The target is an HTH ArsR-type domain-containing protein from Methanomicrobia, possibly just one domain of it: MPDAEKRTNAILRILEDQHPHSVSEIASRVNISEEKVELFLRFLAKYGFVTYDEDKKTATIRADSFSLKETSL

The starting binder is an antibody Fv: VH: QVQLVQSGAEVKKPGSSVKVSCKASGYISDDDLTHWVRQAPGQGLEWMGWIFEEFALRQYNEKFKGRVTITADKSTSTAYMELSSLRSEDTAVYYCARGNGYFEYWGQGTTVTVSS VL: DIQMTQSPSSLSASVGDRVTITCKASQNINNRLAWYQQKPGKAPKSLISSASTLQSGVPSRFSGSGSGTDFTLTISSLQPEDFATYFCQQHLRPPMTFGQGTKVEIK

The predicted pose of the binder on its target:
């Protein structure tokens, strides 16, 4: 659905500045549950697209993983 | 328990397309991640791509990127794989699969035969 | 892409034998390796994930070892129902790739 793609693009756009972003911040900005945001970020971390800090609940996109934007969407 | 039921066997001509369905039953989940894997007769397994359904995030094996489209319909808990411009070497069993980083659940497979 | 190479491509063994199948990755995949068993006409069945984690319902005679690039599936005492083809698969990152398979035939 277009809504799912819009949410994914919005999350990726937040991460593009390569600064740490928390689960709670992203969930608020994209208007989805923290559970769904954490699920997505853990998926991205599992496959090396982000670094996820379990203690701070923050994710930082890895510079070498920006190709995800060009190929997945 | 997750159960994956795929659509029936198909016989296709070169140059045509095939669309295989994979219906998940026994659960409703926001964390759907569906893979497609094929196996030519007497050959090994080949990953075609995935969809992370909740986020519509797709990734394809480059060998198929120009020819494969993976989609999902949340309302029916069904994922689809469409392969276009079929060739005889596309004759294979096509599996959908789901799992936690590896393929824990597999559909029964869909045989696609491409012959002139 | 990460290439997976299995050896041997086939083997014959007797019931009770210790069987070892190896799998080599072209790059370091840490412990992100799975093993599958496939019988003719059936979908693959997961045996082992993360190199050594035995899946639920899999007999304890199956074990996996290794890390980095070199991995081993061992069947400690081969049984008649173990006649199958075995595949390794890296699950570190896409594209997910499989070894070419090892066919185990029971004498």
């Amino acid at each position: 659905m277009p809504d799912a793609e819009k949410r994914t693009n919005a999350i990726l756009r937040i991460l593009e500045d390569q600064h740490p972003h928390s689960v709670s911040e992203i969930a608020s900005r994209v208007n989805i549950s923290e559970e769904k945001v954490e699920l997505f970020l853990r998926f991205l971390a599992k496959y090396g697209f982000v670094t996820y800090d379990e203690d701070k609940k923050t994710a930082t996109i890895r510079a070498d993983s920006f190709s995800l934007k060009e190929t997945s969407l | 328990q997750v159960q994956l039921v795929q659509s029936g066997a198909e016989v296709k001509k070169p140059g045509s397309s095939v669309k295989v369905s994979c219906k998940a039953s026994g659960y409703i989940s926001d964390d759907d991640l569906t893979h497609w894997v094929r196996q030519a007769p007497g050959q090994g397994l080949e990953w075609m791509g995935w969809i992370f359904e909740e986020f519509a995030l797709r990734q394809y094996n480059e060998k198929f990127k120009g020819r494969v489209t993976i989609t999902a319909d949340k309302s029916t808990s069904t994922a689809y794989m469409e392969l276009s411009s079929l060739r005889s070497e596309d004759t294979a069993v096509y599996y959908c699969a789901r799992g936690n980083g590896y393929f824990e659940y597999w559909g029964q497979g869909t045989t696609v035969t491409v012959s002139s | 892409d990460i290439q997976m190479t299995q050896s041997p491509s086939s083997l014959s063994a007797s019931v009770g034998d210790r069987v070892t199948i190896t799998c080599k990755a072209s790059q370091n995949i840490n412990n992100r390796l799975a093993w599958y068993q496939q019988k003719p006409g059936k979908a693959p069945k997961s045996l082992i994930s993360s190199a050594s984690t035995l899946q639920s319902g899999v007999p304890s005679r199956f074990s996996g070892s290794g890390s980095g690039t070199d991995f081993t599936l061992t069947i400690s005492s081969l049984q008649p129902e173990d006649f199958a083809t075995y595949f390794c698969q890296q699950h570190l990152r896409p594209p997910m790739t499989f070894g070419q398979g090892t066919k185990v035939e029971i004498k």

Residues are numbered sequentially along each chain. Binder residues carry VH or VL, and all others belong to the target. Every structure and binding effect here comes from computation, not experiment.

The site centers on a hydrophobic helical face formed by Leu39, Phe40, Phe43 and Tyr47, with Glu5, Thr8 and Lys36 nearby. The starting Fv meets it mostly through CDR-H2, helped by CDR-H1 and CDR-L3. Each trial makes one replacement in the best design so far.

In trial 1, if VH arginine 58 is changed to phenylalanine in CDR-H2, predicted binding is poorer. The arginine forms a salt bridge with Glu5, whereas the ring lies against Thr71. VH Ala56 gains contact with Ala4, but VH Trp50 loses Tyr47, suggesting that the ring disturbs neighboring packing.

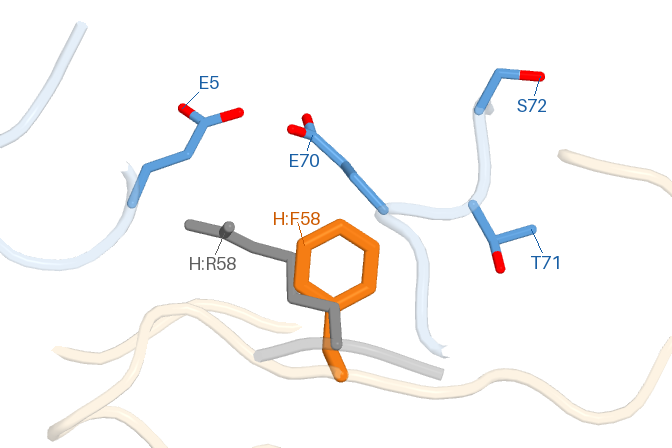
VH arginine 58 to phenylalanine near Glu5 and Thr71, with the old side chain gray, the new one orange and target residues blue. Only one of the repeated predictions is pictured each time, with dashes for its possible hydrogen bonds; the text goes by what most predictions agree on, which may be fewer bonds.

In trial 2, changing VL methionine 96 to valine in CDR-L3 brings a predicted decrease in binding. Methionine rests against Tyr47, while valine has no reliable modelled placement. Its short, branched side chain may fit poorly here, though that is uncertain.

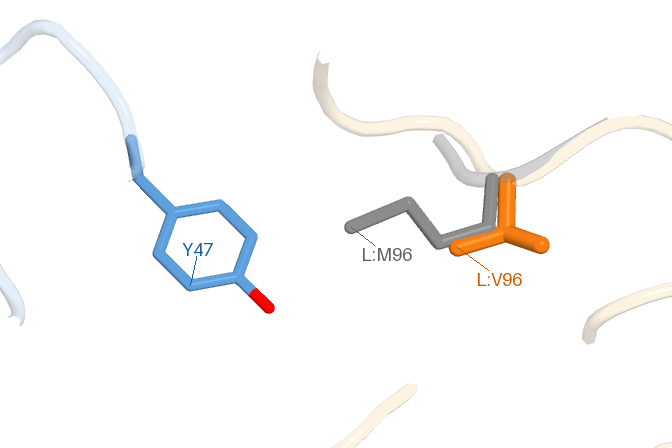
VL methionine 96 to valine, with Tyr47.

In trial 3, next to the best design so far, the VH glutamate 54 to threonine variant is predicted to bind about equally well. This CDR-H2 position gives up its packing and salt bridge with Lys36 and makes a backbone hydrogen bond to Arg7. One polar interaction may offset the other. Glutamate stays.

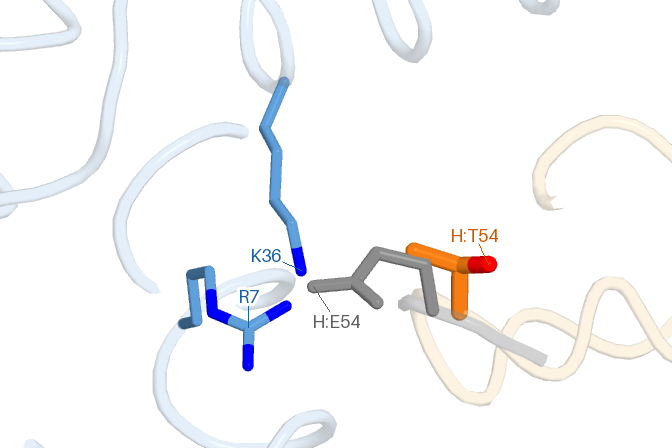
VH glutamate 54 to threonine, with Arg7 and Lys36.

In trial 4, the predicted effect of VH aspartate 31 to isoleucine, in CDR-H1, is strongly negative. Aspartate lies against Leu39, which might seem a natural partner for isoleucine, yet the new residue cannot be placed with confidence. The contacts do not explain so large a loss.

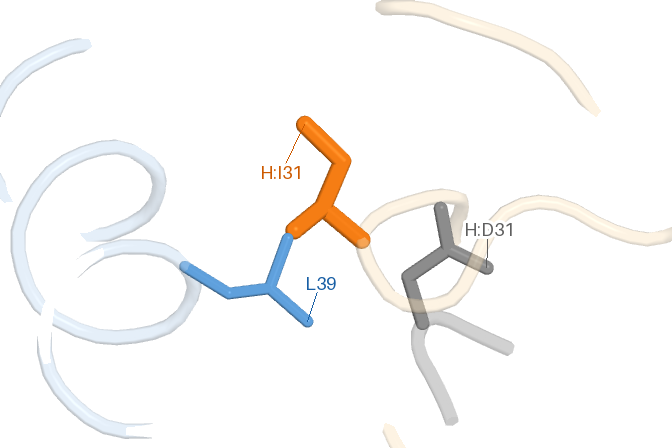
VH aspartate 31 to isoleucine near Leu39, with the variant laid onto the earlier design's pose.

In trial 5, changing VH alanine 56 to tyrosine in CDR-H2 boosts predicted binding. Alanine only grazes Ala4, Glu5 and Ser72, while tyrosine settles against Pro2, Ala4 and Glu5. The larger ring probably helps by covering the target's N-terminal end. In CDR-H3, VH Asn100 also gains hydrogen bonds to Tyr47, one through the backbone. This replacement is carried forward.

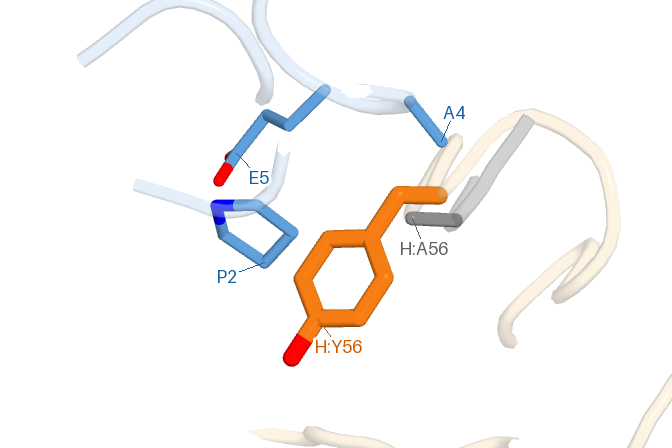
VH alanine 56 to tyrosine, with Pro2, Ala4 and Glu5.

In trial 6, with VL leucine 92 changed to valine in CDR-L3, predicted binding remains about the same. Both side chains merely brush Lys46 and Tyr47, so there seems little to lose by shortening this one. Leucine stays.

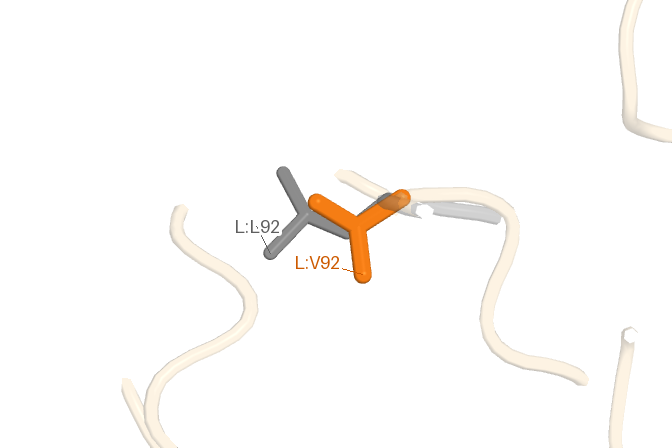
VL leucine 92 to valine, with no target residue close enough to be drawn.

In trial 7, if VH phenylalanine 52 is changed to tryptophan in CDR-H2, binding is expected to be better. Phenylalanine reaches Leu39, Phe40 and Phe43 in the starting design, but only Phe43 in the best design so far. Tryptophan spans that whole patch, and its broader ring plausibly buries more hydrophobic surface. It is kept.

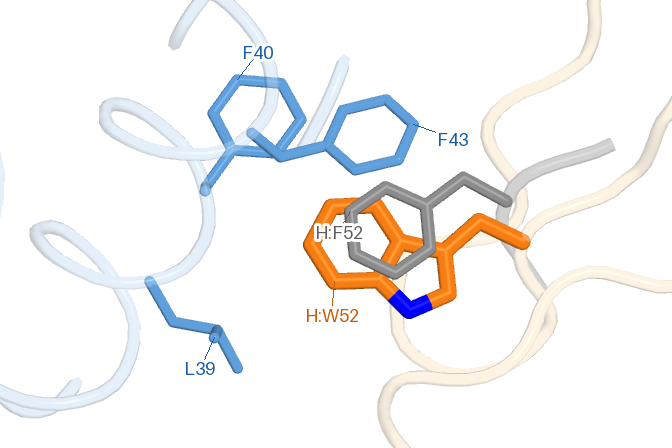
VH phenylalanine 52 to tryptophan, with Leu39, Phe40 and Phe43.

In trial 8, changing VL methionine 96 to leucine brings essentially no change in predicted binding. Leucine keeps no consistent contact with the target, so methionine's contact with Tyr47 appears dispensable. Valine's poorer result may instead reflect its smaller size or its branching next to the backbone. Methionine stays.

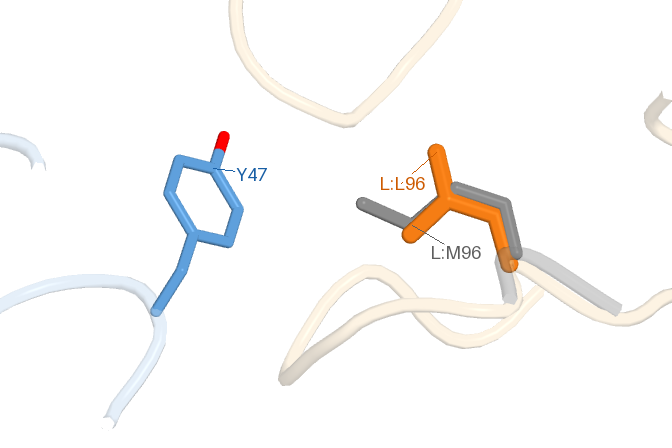
VL methionine 96 to leucine, with Tyr47.

In trial 9, next to the best design so far, the VH arginine 58 to threonine variant is predicted to bind about as well. The Glu5 salt bridge disappears, and threonine only skims Thr71. This suggests that phenylalanine's trouble in trial 1 lies more in its bulky ring than in the lost charge, although the surrounding design differs. Arginine is retained.

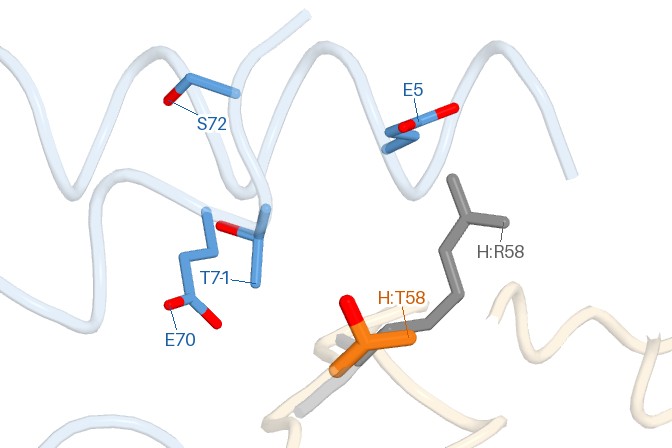
VH arginine 58 to threonine, with Glu5 and Thr71.

In trial 10, the predicted effect of VH leucine 57 to arginine, in CDR-H2, is negative. Leucine rests on Phe43. Arginine instead lies against Phe40 and Leu73, hydrogen bonding to Thr8, Asn9 and the backbones of Glu5 and Leu73.

Its neighbors shift too. VH Phe55 trades its backbone hydrogen bond to Thr8 for packing, VH Tyr56 and VH Arg58 both lose Glu5, and VH Asn100 picks up Lys46. The new hydrogen bonds apparently cannot repay these losses and the cost of placing a charge among hydrophobic residues.

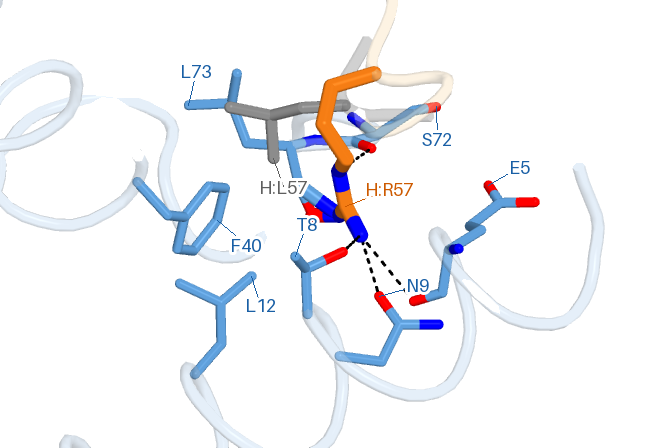
VH leucine 57 to arginine, with Glu5, Thr8, Asn9, Phe40 and Leu73.

In trial 11, changing VH leucine 57 to phenylalanine boosts predicted binding. The ring keeps the contact with Phe43 and extends to Thr8, Phe40, Leu44, Phe49 and Leu68. It seems to fill a largely hydrophobic pocket that leucine only partly occupies. This replacement is carried forward.

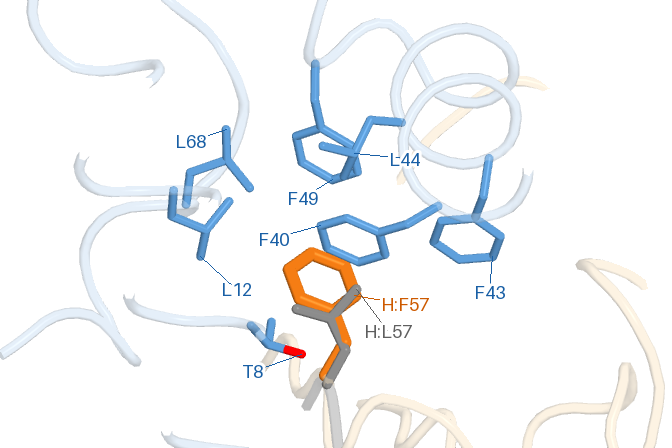
VH leucine 57 to phenylalanine, with Thr8, Phe40, Phe43, Leu44, Phe49 and Leu68.

In trial 12, with VH phenylalanine 57 changed to glycine, predicted binding deteriorates sharply. The pocket contacts vanish, leaving only a faint touch on Leu73. VH Gln59 also loses Phe49, and VH Asn100 and VH Gly101 lose their backbone hydrogen bonds to Tyr47. The ring appears to anchor the interface well beyond its own loop.

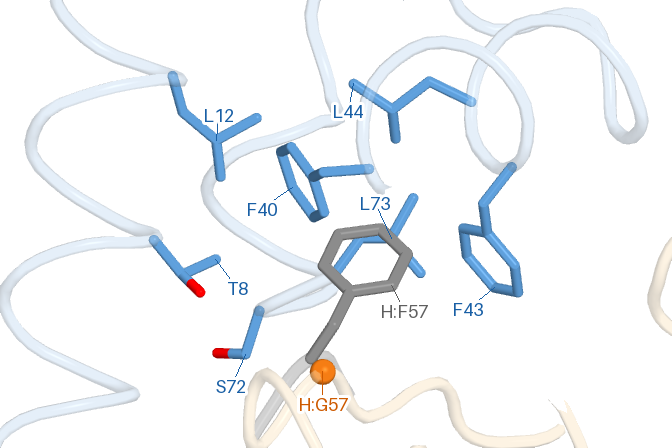
VH phenylalanine 57 to glycine, with Phe40, Phe43, Leu44 and Leu73.

In trial 13, if VH phenylalanine 55 is changed to leucine in CDR-H2, binding is likely to be poorer in the model. Phenylalanine covers Lys36, Leu39 and Phe40 and makes a backbone hydrogen bond to Thr8. Leucine only packs against Thr8 and Phe40. Although VH Leu33 gains Tyr47, VH Glu54 loses its salt bridge and VH Phe57 loses Thr8 and Phe49. The ring probably helps seat the whole loop.

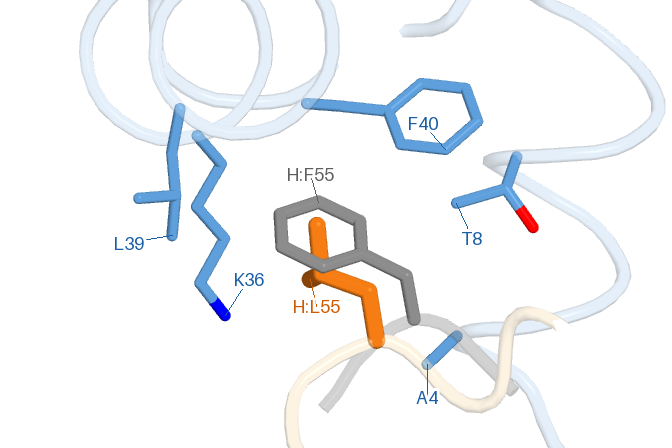
VH phenylalanine 55 to leucine, with Thr8, Lys36, Leu39 and Phe40.

In trial 14, changing VL leucine 92 to arginine makes little difference to predicted binding. Arginine, like leucine, hardly reaches Lys46 and Tyr47, as expected at the edge of a site. VL Arg32 gains a hydrogen bond to the Lys46 backbone without evident benefit. Leucine stays.

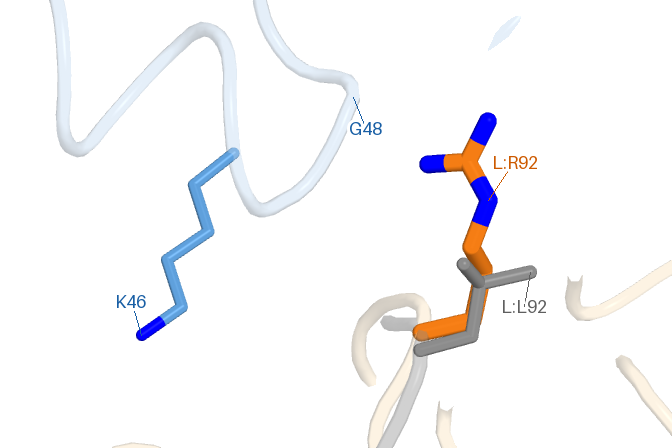
VL leucine 92 to arginine, with Lys46 and Gly48.

In trial 15, next to the best design so far, the VH phenylalanine 57 to tyrosine variant has comparable predicted binding. Tyrosine occupies the same pocket, exchanging Phe49 for Leu12 and hydrogen bonding to the Leu68 backbone. VH Gln59 also bonds to that backbone, and VH Glu54 adds packing against Lys36. The cost of burying a hydroxyl may cancel these gains. Phenylalanine is retained.

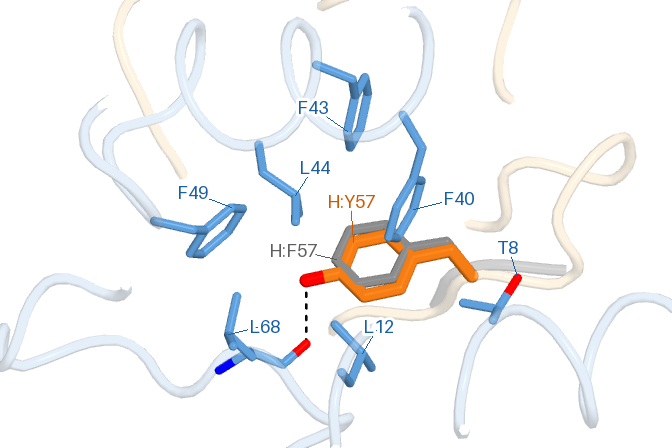
VH phenylalanine 57 to tyrosine, with Leu12, Phe40, Phe43, Phe49 and Leu68.

In trial 16, the predicted effect of VH asparagine 100 to serine, in CDR-H3, is neutral. Serine keeps the backbone hydrogen bond to Tyr47 but loses the side-chain one, which therefore seems to contribute little. Asparagine stays.

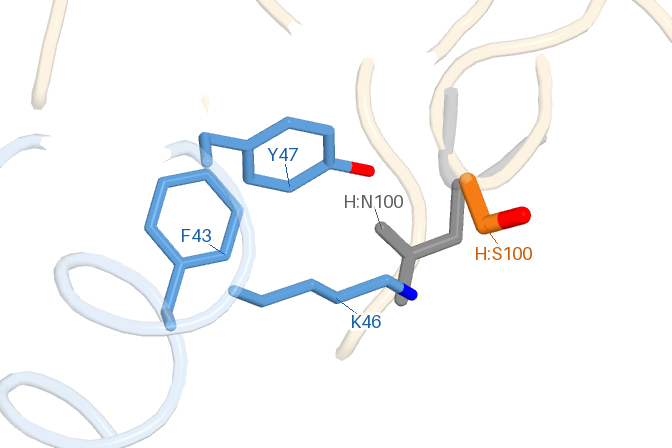
VH asparagine 100 to serine, with Phe43, Lys46 and Tyr47.

In trial 17, changing VH leucine 33 to isoleucine in CDR-H1 does not appreciably alter predicted binding. Both isomers rest against Phe43 and presumably offer it similar hydrophobic surface. Leucine is retained.

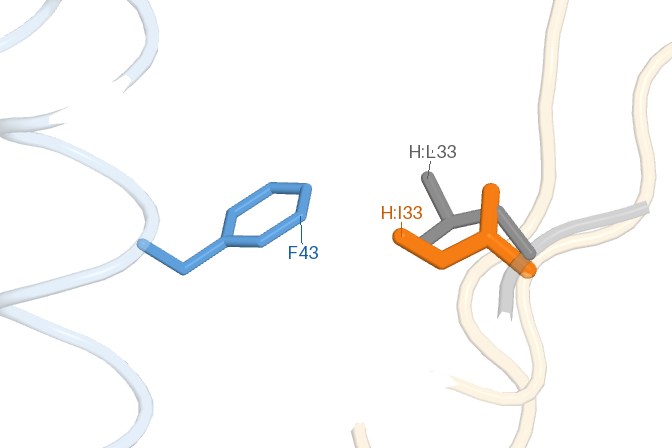
VH leucine 33 to isoleucine, with Phe43.

The best design overall combines VH alanine 56 to tyrosine, VH phenylalanine 52 to tryptophan and VH leucine 57 to phenylalanine. Its interface is modelled with confidence, and it is predicted to bind far better than the starting Fv: VH: QVQLVQSGAEVKKPGSSVKVSCKASGYISDDDLTHWVRQAPGQGLEWMGWIWEEFYFRQYNEKFKGRVTITADKSTSTAYMELSSLRSEDTAVYYCARGNGYFEYWGQGTTVTVSS VL: DIQMTQSPSSLSASVGDRVTITCKASQNINNRLAWYQQKPGKAPKSLISSASTLQSGVPSRFSGSGSGTDFTLTISSLQPEDFATYFCQQHLRPPMTFGQGTKVEIK

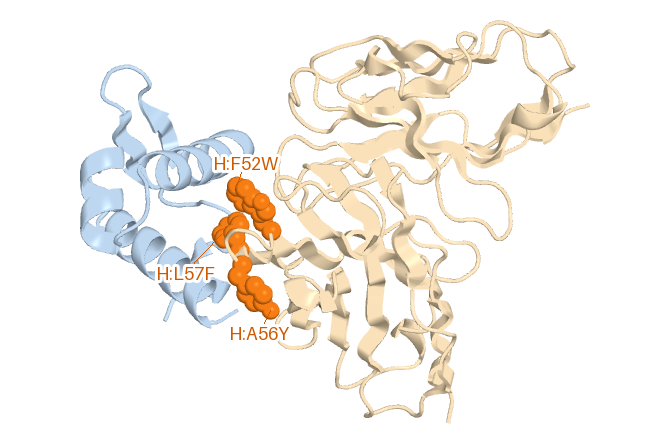
The whole final complex, with the target pale blue, the binder pale orange and side chains that differ from the start as orange spheres.

Against this target, the predictions favor an aromatic CDR-H2. VH position 57 does best with phenylalanine or tyrosine in the pocket lined by Phe40, Phe43, Leu44 and Leu68. VH Trp52 and VH Phe55 cover Leu39 and Phe40, while VH Tyr56 covers the N-terminal end. Around this core, VH Trp50 and an aliphatic side chain at VH position 33 meet Phe43, and CDR-H3 backbone hydrogen bonds and CDR-L3 packing engage Tyr47.

The predictions are more forgiving of polar side-chain contacts: either salt bridge, at VH position 54 or 58, can give way to threonine, and VH position 100 accepts serine. VL position 92 tolerates valine or arginine. They disfavor arginine or glycine at VH position 57, leucine at VH position 55, phenylalanine at VH position 58, isoleucine at VH position 31 and valine at VL position 96. Above all, they favor rings that fit the target's hydrophobic surface over extra hydrogen bonds.